# An antibody Fv against a PylC N-terminal domain-containing protein

The target is a PylC N-terminal domain-containing protein.

Target sequence: MIVLITAASTAKAYQVKGTITAGEILLGDYEELPQVMINAGKMIILPSPKSAAYIHEMLALCLDKNITVIYPLRNIEMQLLKEAQLLYDEYGININYVADGL

Starting Fv, numbered sequentially along each chain: VH: QVQLVQSGAEVKKPGASVKVSCKGSGYTFTDHAMHWVRQAPGQRLEWIGEIIPTYGQTYYNQKFKGRVTLTVDISASTAYMELSSLRSEDTAVYYCARLLRVSSTIALLDVWGQGTLVTVSS VL: DVVMTQSPLSLPVTPGEPASISCRSSQSLPYSDGNYPLNWYLQKPGQSPQLLIYGASNRFSGVPDRFSGSGSGTDFTLKISRVEAEDVGVYYCMQTFSLPLTFGQGTKVEIK

Modelled complex:
């Protein structure tokens, strides 16, 4: 079970990481990330939520990386993924929302 | 010093409810999930559920779904576990325990409360 | 649910002798970052559980070096190189791979 947390360039991603009990944590962002973390496999580059194909690009990424849980932290990510919840449910991907988005 | 201090022992009749408190001190309460685990006499430790204080998000063991409610009072740094429709097999010591995530792959329950004995007898 | 199975369930030990406790998971636990999602706890008589080993092989702060953990996949072992009187209690393995968190049945270590 791999859990993706978005907005990895922010302190909130690390706060959310600290509260997750089960699974392996993978951090990601569509904004710039430290190359050291990408090279170590600890962070991944995500599709931009501004892309017209965001929902399908993100789904493909989840399938490629065996991600089964997503914590979208930016409000735009939450909004877009809420619209795709049934699609992600069909692929066994759970989307967990936090109360205060970025 | 990180501490979890639980409310005192309780004696209940079948069908009643019990609410156990767990006060955390010495750390930032909202940075850690709080877990609840019970141990019936002579039995293994059994996970009840968890609550993430910042969001109030809960996850329950399906064995207890519908009977257990986890809540928090952030201003008091206190977590609560309420178990309803008590049965004699709910007689156990109930523990709270703090989650510590050490890395992307390691999470553990590093600090435990002293335990609260709940006895259900008719 | 991931089922954790311990053996033996009862382990009488002569002081100064080694002890070994087995824990088997019903599913292979993933290896990542040098660690498995498996922890060991000791519950001394009348006390709450205390953490001994995390990530299968790492001693928690303050744990004596006579305690060691090893294993991979489905098979994990806790060893005590020389059992002392203070080591009496019930030892539990616990997995953090998935919810619900699950514990083994426990291994009661006692001095004979």

Every structure and binding outcome here comes from prediction, and none has been measured.

## The CDR3 loops and CDR-H2

Problem: What happens when CDR-H3 of the starting design, our first parent, takes the swap VH T105->H?

Solution: The swap is predicted to diminish binding sharply. The threonine rests against target E24, whereas the histidine mutant cannot be placed on the target with confidence. An imidazole ring may be too bulky for this spot, though there is no reliable structure to show it. The parent stays.

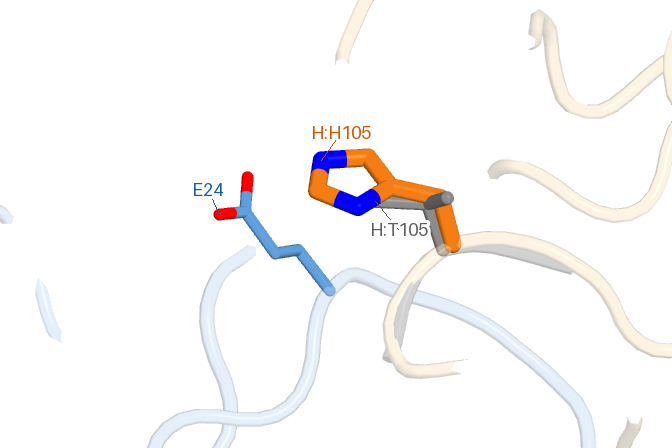
VH T105->H beside target E24, with the old side chain in gray, the new one in orange and the target in blue. Dashes in these pictures mark polar contacts in a single prediction; a bond that most other predictions lack is treated as absent in the text.

Problem: VL F97->Y adds a hydroxyl to an aromatic ring in CDR-L3. Does the complex notice?

Solution: Predicted binding is about the same, and the swap is not kept. Both residues hydrogen-bond to target G23 backbone to backbone, an interaction that does not involve the ring. Elsewhere, VH Y59 loses its hydrogen bond to target N96 at little apparent cost.

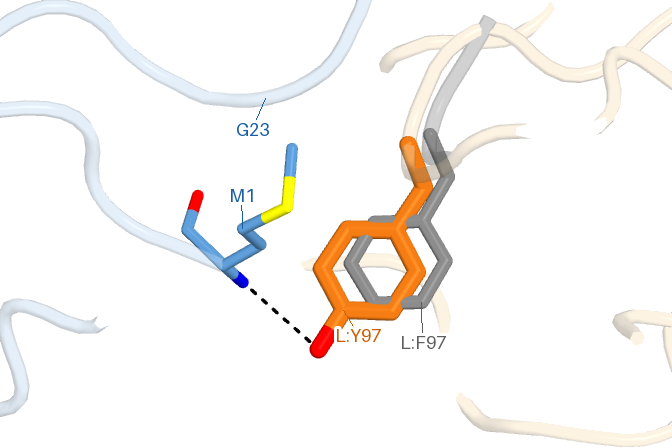
VL F97->Y with target M1 and G23.

Problem: In CDR-H2, VH I52->L exchanges one isomer for another. How does this mutant fare?

Solution: The modelled interface deteriorates severely, so isoleucine remains. It lies against target T19 in the parent, while leucine yields no trustworthy binding arrangement. The two are alike in size and hydrophobicity, which suggests that the position of the branch matters.

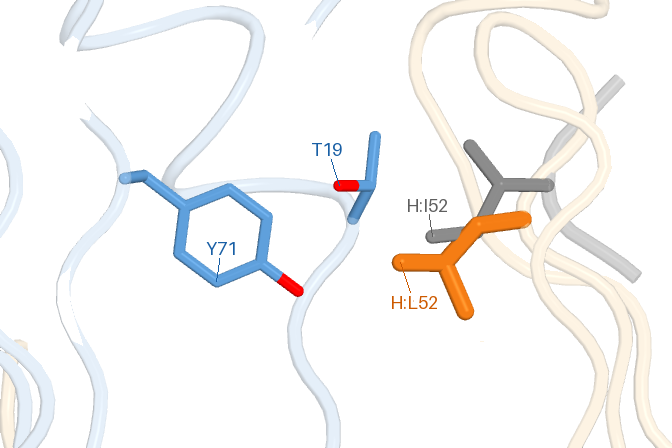
VH I52->L with target T19 and Y71.

Problem: What about the opposite exchange in CDR-H3, VH L99->I?

Solution: It is predicted to destabilize the complex. Leucine spans target T19, I20 and T21, but isoleucine reaches only T21. Branching closer to the backbone probably draws nonpolar surface away from this stretch of the target. The parent keeps its leucine.

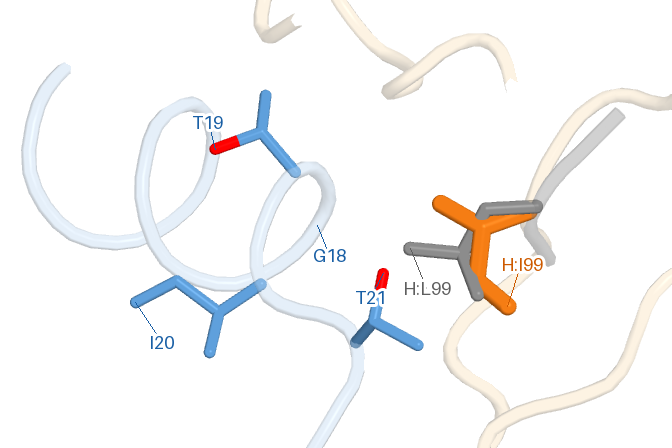
VH L99->I with target G18, T19, I20 and T21.

## The target helix and the loop beyond it

Problem: VH T54->L replaces a small polar residue in CDR-H2 with a longer, nonpolar one. Which way does the prediction move?

Solution: The swap is predicted to boost binding. Threonine only grazes Q15 in the target helix, and leucine settles against it. New hydrogen bonds also appear, from VH D31 to target Q15 and from VH Y55 to target T19. Glutamine has methylene groups that a hydrophobic partner can cover, and leucine's extra reach may seat the neighbouring residues better too. This mutant becomes the parent.

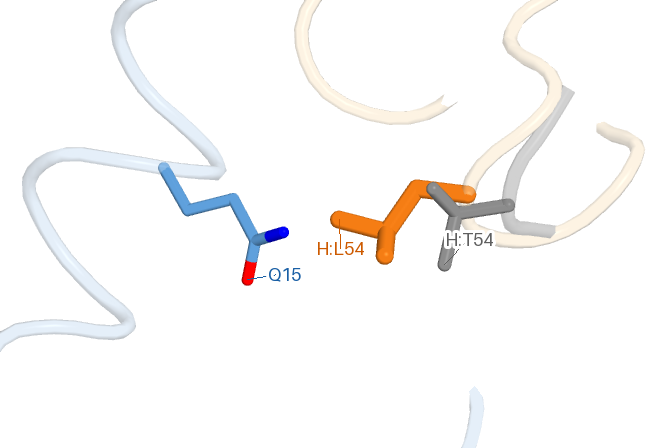
VH T54->L with target Q15.

Problem: On this new parent, what does VL L99->H do in CDR-L3?

Solution: The modelled interface holds roughly level. Histidine leans on target A22 as leucine does, so this small contact does not seem to require an aliphatic side chain. The parent is unchanged.

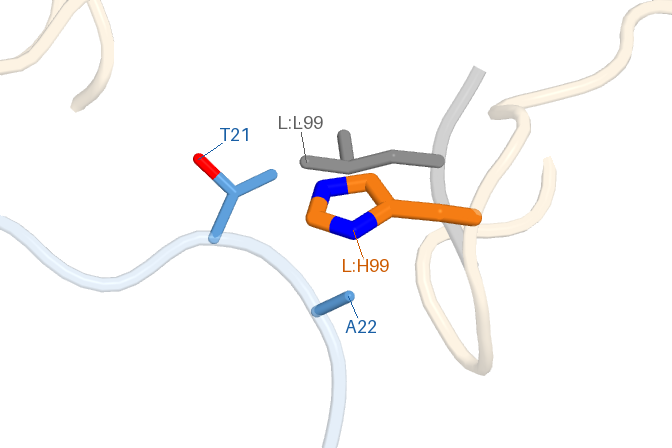
VL L99->H with target T21 and A22.

Problem: Suppose CDR-H3 gains a negative charge through VH S104->D. What follows?

Solution: Little changes in predicted binding. Serine hydrogen-bonds to target K17, and aspartate instead forms salt bridges with target K17 and K42. Both sit against target I25 and share a backbone hydrogen bond with it. The cost of stripping water from charged groups may cancel their attraction. Serine stays.

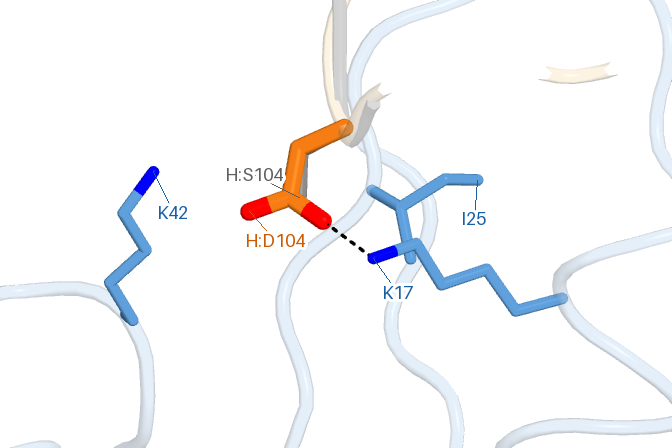
VH S104->D with target K17, I25 and K42.

Problem: How does the complex respond to VH H35->L, which puts an aliphatic side chain in place of a polar ring in CDR-H1?

Solution: The modelled interface deteriorates, and the swap is dropped. Histidine both presses against target T21 and hydrogen-bonds to it, while leucine scarcely reaches it. VH A107 also leaves target T21, and VH D31 loses its bond to target Q15. A new contact between VL F97 and target M1 does not compensate. Target T21 appears to need a polar partner here.

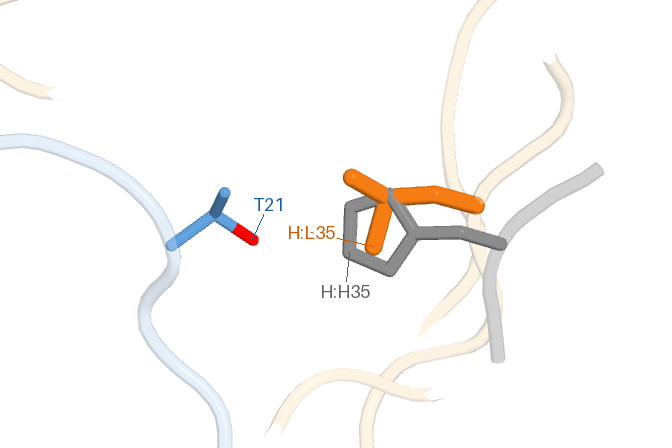
VH H35->L with target T21.

## CDR-L1 and the middle of CDR-H3

Problem: VL Y36->S trims a large aromatic residue in CDR-L1 to a small one. What would you expect?

Solution: The swap is predicted to stabilize the complex. Neither residue touches the target consistently, so the effect is presumably indirect. VL Y31 now hydrogen-bonds to the backbone of target G23 and lies against target G23 and E24, although VH A107 loses contact with target T21. Removing one tyrosine may give the other room to engage. This mutant is the new parent, carrying VH L54 and VL S36.

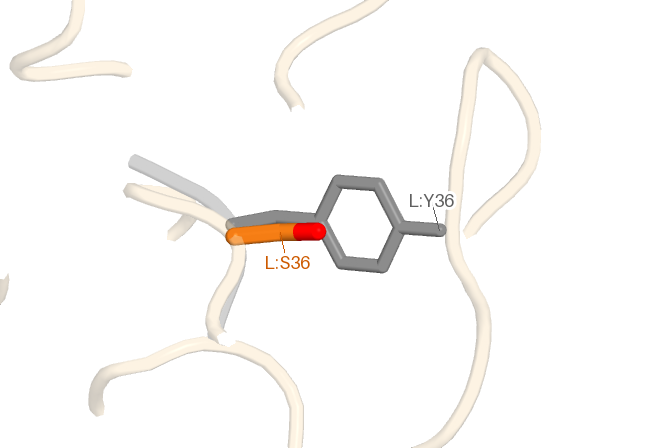
VL Y36->S, with no target residue near enough to be drawn.

Problem: What comes of placing a long, positive side chain in CDR-H3 with VH S103->R?

Solution: Predicted binding diminishes greatly. Serine just brushes target K17, and arginine finds no lasting partner on the target. Hydrogen bonds from VH Y55 to target T19 and from VH Y59 to target N96 vanish, as does the contact of VH R101 with target G18. Added bulk, or repulsion from the lysine, could be shifting the Fv. The parent stands.

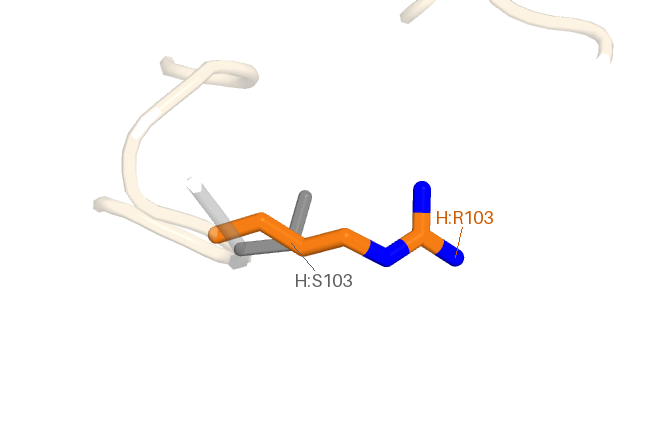
VH S103->R, with the old binder laid onto the new pose and no target residue near enough to be drawn.

Problem: With VL S36 now in the parent, how does VH S104->D fare?

Solution: The complex is predicted to be about as stable as before. Aspartate preserves serine's packing and backbone bond with target I25 and adds a salt bridge to target K17. In both parents, then, charge pairing brings no clear net gain. Serine is retained.

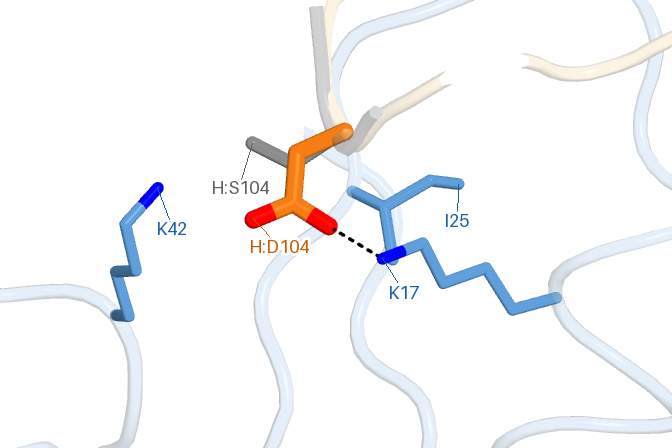
VH S104->D with target K17, I25 and K42.

Problem: Elsewhere in CDR-H3, what is the effect of VH R101->H?

Solution: This swap is predicted to destabilize the complex badly. Arginine stretches along target K17, G18 and I25 and hydrogen-bonds to the backbone of target I20, T21 and G23. With histidine, no dependable pose emerges. A guanidinium group can donate to several backbone carbonyls at once, and a short, mostly neutral ring probably lacks both the reach and the donors. Arginine stays.

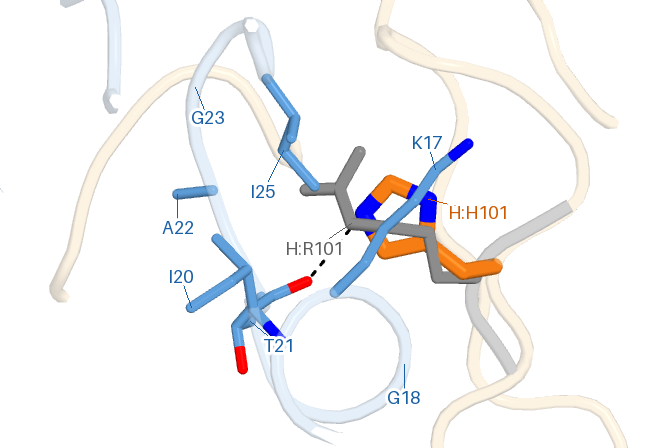
VH R101->H with target K17, G18, I20, T21, A22, G23 and I25.

Problem: VH S104->K gives that CDR-H3 position a positive charge. How does it compare with serine?

Solution: Lysine is predicted to diminish binding and is not carried forward. It keeps serine's interactions with target I25, lies against target E24 and forms a salt bridge there, while VH A107 regains target T21. However, VL Y31 loses its whole hold on target G23 and E24. The lysine seems to compete with that tyrosine, displacing contacts worth more than its own.

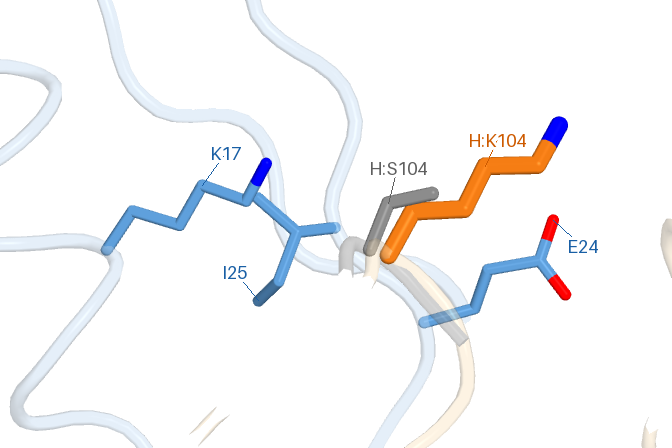
VH S104->K with target K17, E24 and I25.

## Target T21 and its flanks

Problem: What happens when VL P30->V in CDR-L1 and VL L99->H in CDR-L3 are made together?

Solution: The modelled interface improves, and both swaps pass into the parent. Neither proline nor valine at VL 30 makes a persistent target contact. At VL 99, leucine's contact with target A22 gives way to a histidine that only skims target T21 and A22. Meanwhile, VH A107 and VL T96 close in on target T21.

Replacing proline frees the backbone and might let the loops settle differently. The histidine alone makes little difference on an earlier parent, but neither swap is isolated on this one, so the credit belongs to the pair.

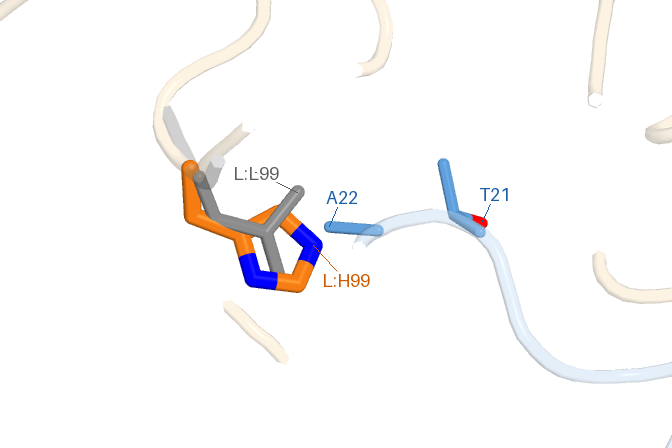
VL L99->H with target T21 and A22.

Problem: In this parent, which has leucine nearby at VH 54, what does VH I52->L do?

Solution: It is predicted to diminish binding, though less drastically than in the starting design. Leucine meets target T19 as isoleucine does, but VH L54 comes away from target Q15. The shape of VH 52 plausibly governs how CDR-H2 sits on the helix, which would fit both results. Isoleucine is kept.

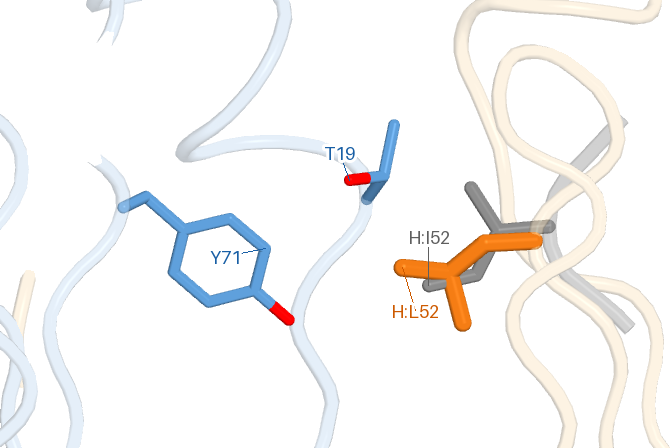
VH I52->L with target T19 and Y71.

Problem: VH T105->S removes a methyl group from CDR-H3. Does it matter?

Solution: Predicted binding hardly moves, and the parent stays. Threonine rests on target E24, whereas serine makes only glancing contact with target G23 and E24. VL D33 also ends up near the like-charged target E24. Since serine is tolerated and histidine is not, small size may count for more here than the contact itself.

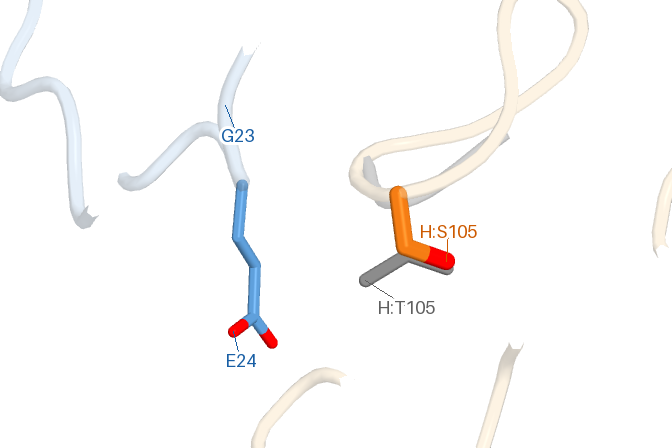
VH T105->S with target G23 and E24.

## The interface as a whole

The best design of the series carries VH T54->L, VL P30->V, VL Y36->S and VL L99->H. Together these swaps are predicted to boost binding greatly over the start, and the interface is modelled with confidence.

Final Fv: VH: QVQLVQSGAEVKKPGASVKVSCKGSGYTFTDHAMHWVRQAPGQRLEWIGEIIPLYGQTYYNQKFKGRVTLTVDISASTAYMELSSLRSEDTAVYYCARLLRVSSTIALLDVWGQGTLVTVSS VL: DVVMTQSPLSLPVTPGEPASISCRSSQSLVYSDGNSPLNWYLQKPGQSPQLLIYGASNRFSGVPDRFSGSGSGTDFTLKISRVEAEDVGVYYCMQTFSHPLTFGQGTKVEIK

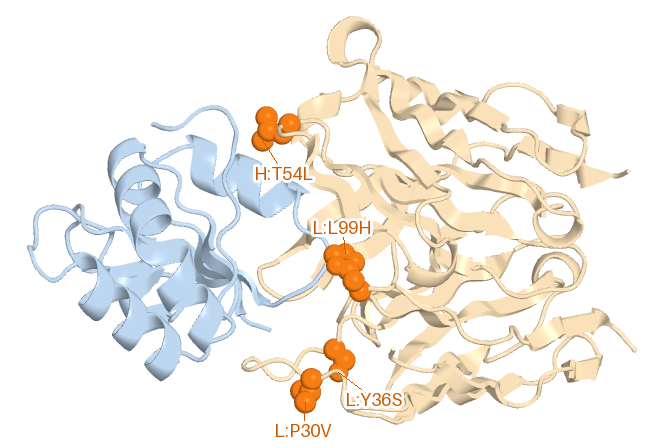
The whole final complex, with the target in pale blue, the binder in pale orange and the side chains that differ from the start as orange spheres.

The predictions favor a binder that surrounds the target loop from I20 to G23. Arginine at VH 101 bonds to that loop's backbone, and leucine at VH 99 covers target T19 through T21. Target T21 takes hydrogen bonds from VH H35 and VH E50, with VH A107, VL T96 and VL L101 gathered around it.

On the helix side, the models prefer hydrophobic residues of particular shape and reach: isoleucine at VH 52 against target T19, and leucine at VH 54 against target Q15. VH Y55 and VH D31 add hydrogen bonds to those same residues. On the strand side, short side chains suit VH 104, which pairs with the backbone of target I25, and VH 105, beside target E24. Serine at VL 36 appears to let VL Y31 reach target G23 and E24, and VL V30 and VL H99 are favored as a pair.

The predictions argue against long positive side chains at VH 103 and 104, histidine at VH 101 or 105, leucine at VH 35, and exchanging leucine and isoleucine at VH 52 or 99. They give no net reward for the added salt bridges at VH 104, and instead favor close fit and hydrogen bonding around the target loop.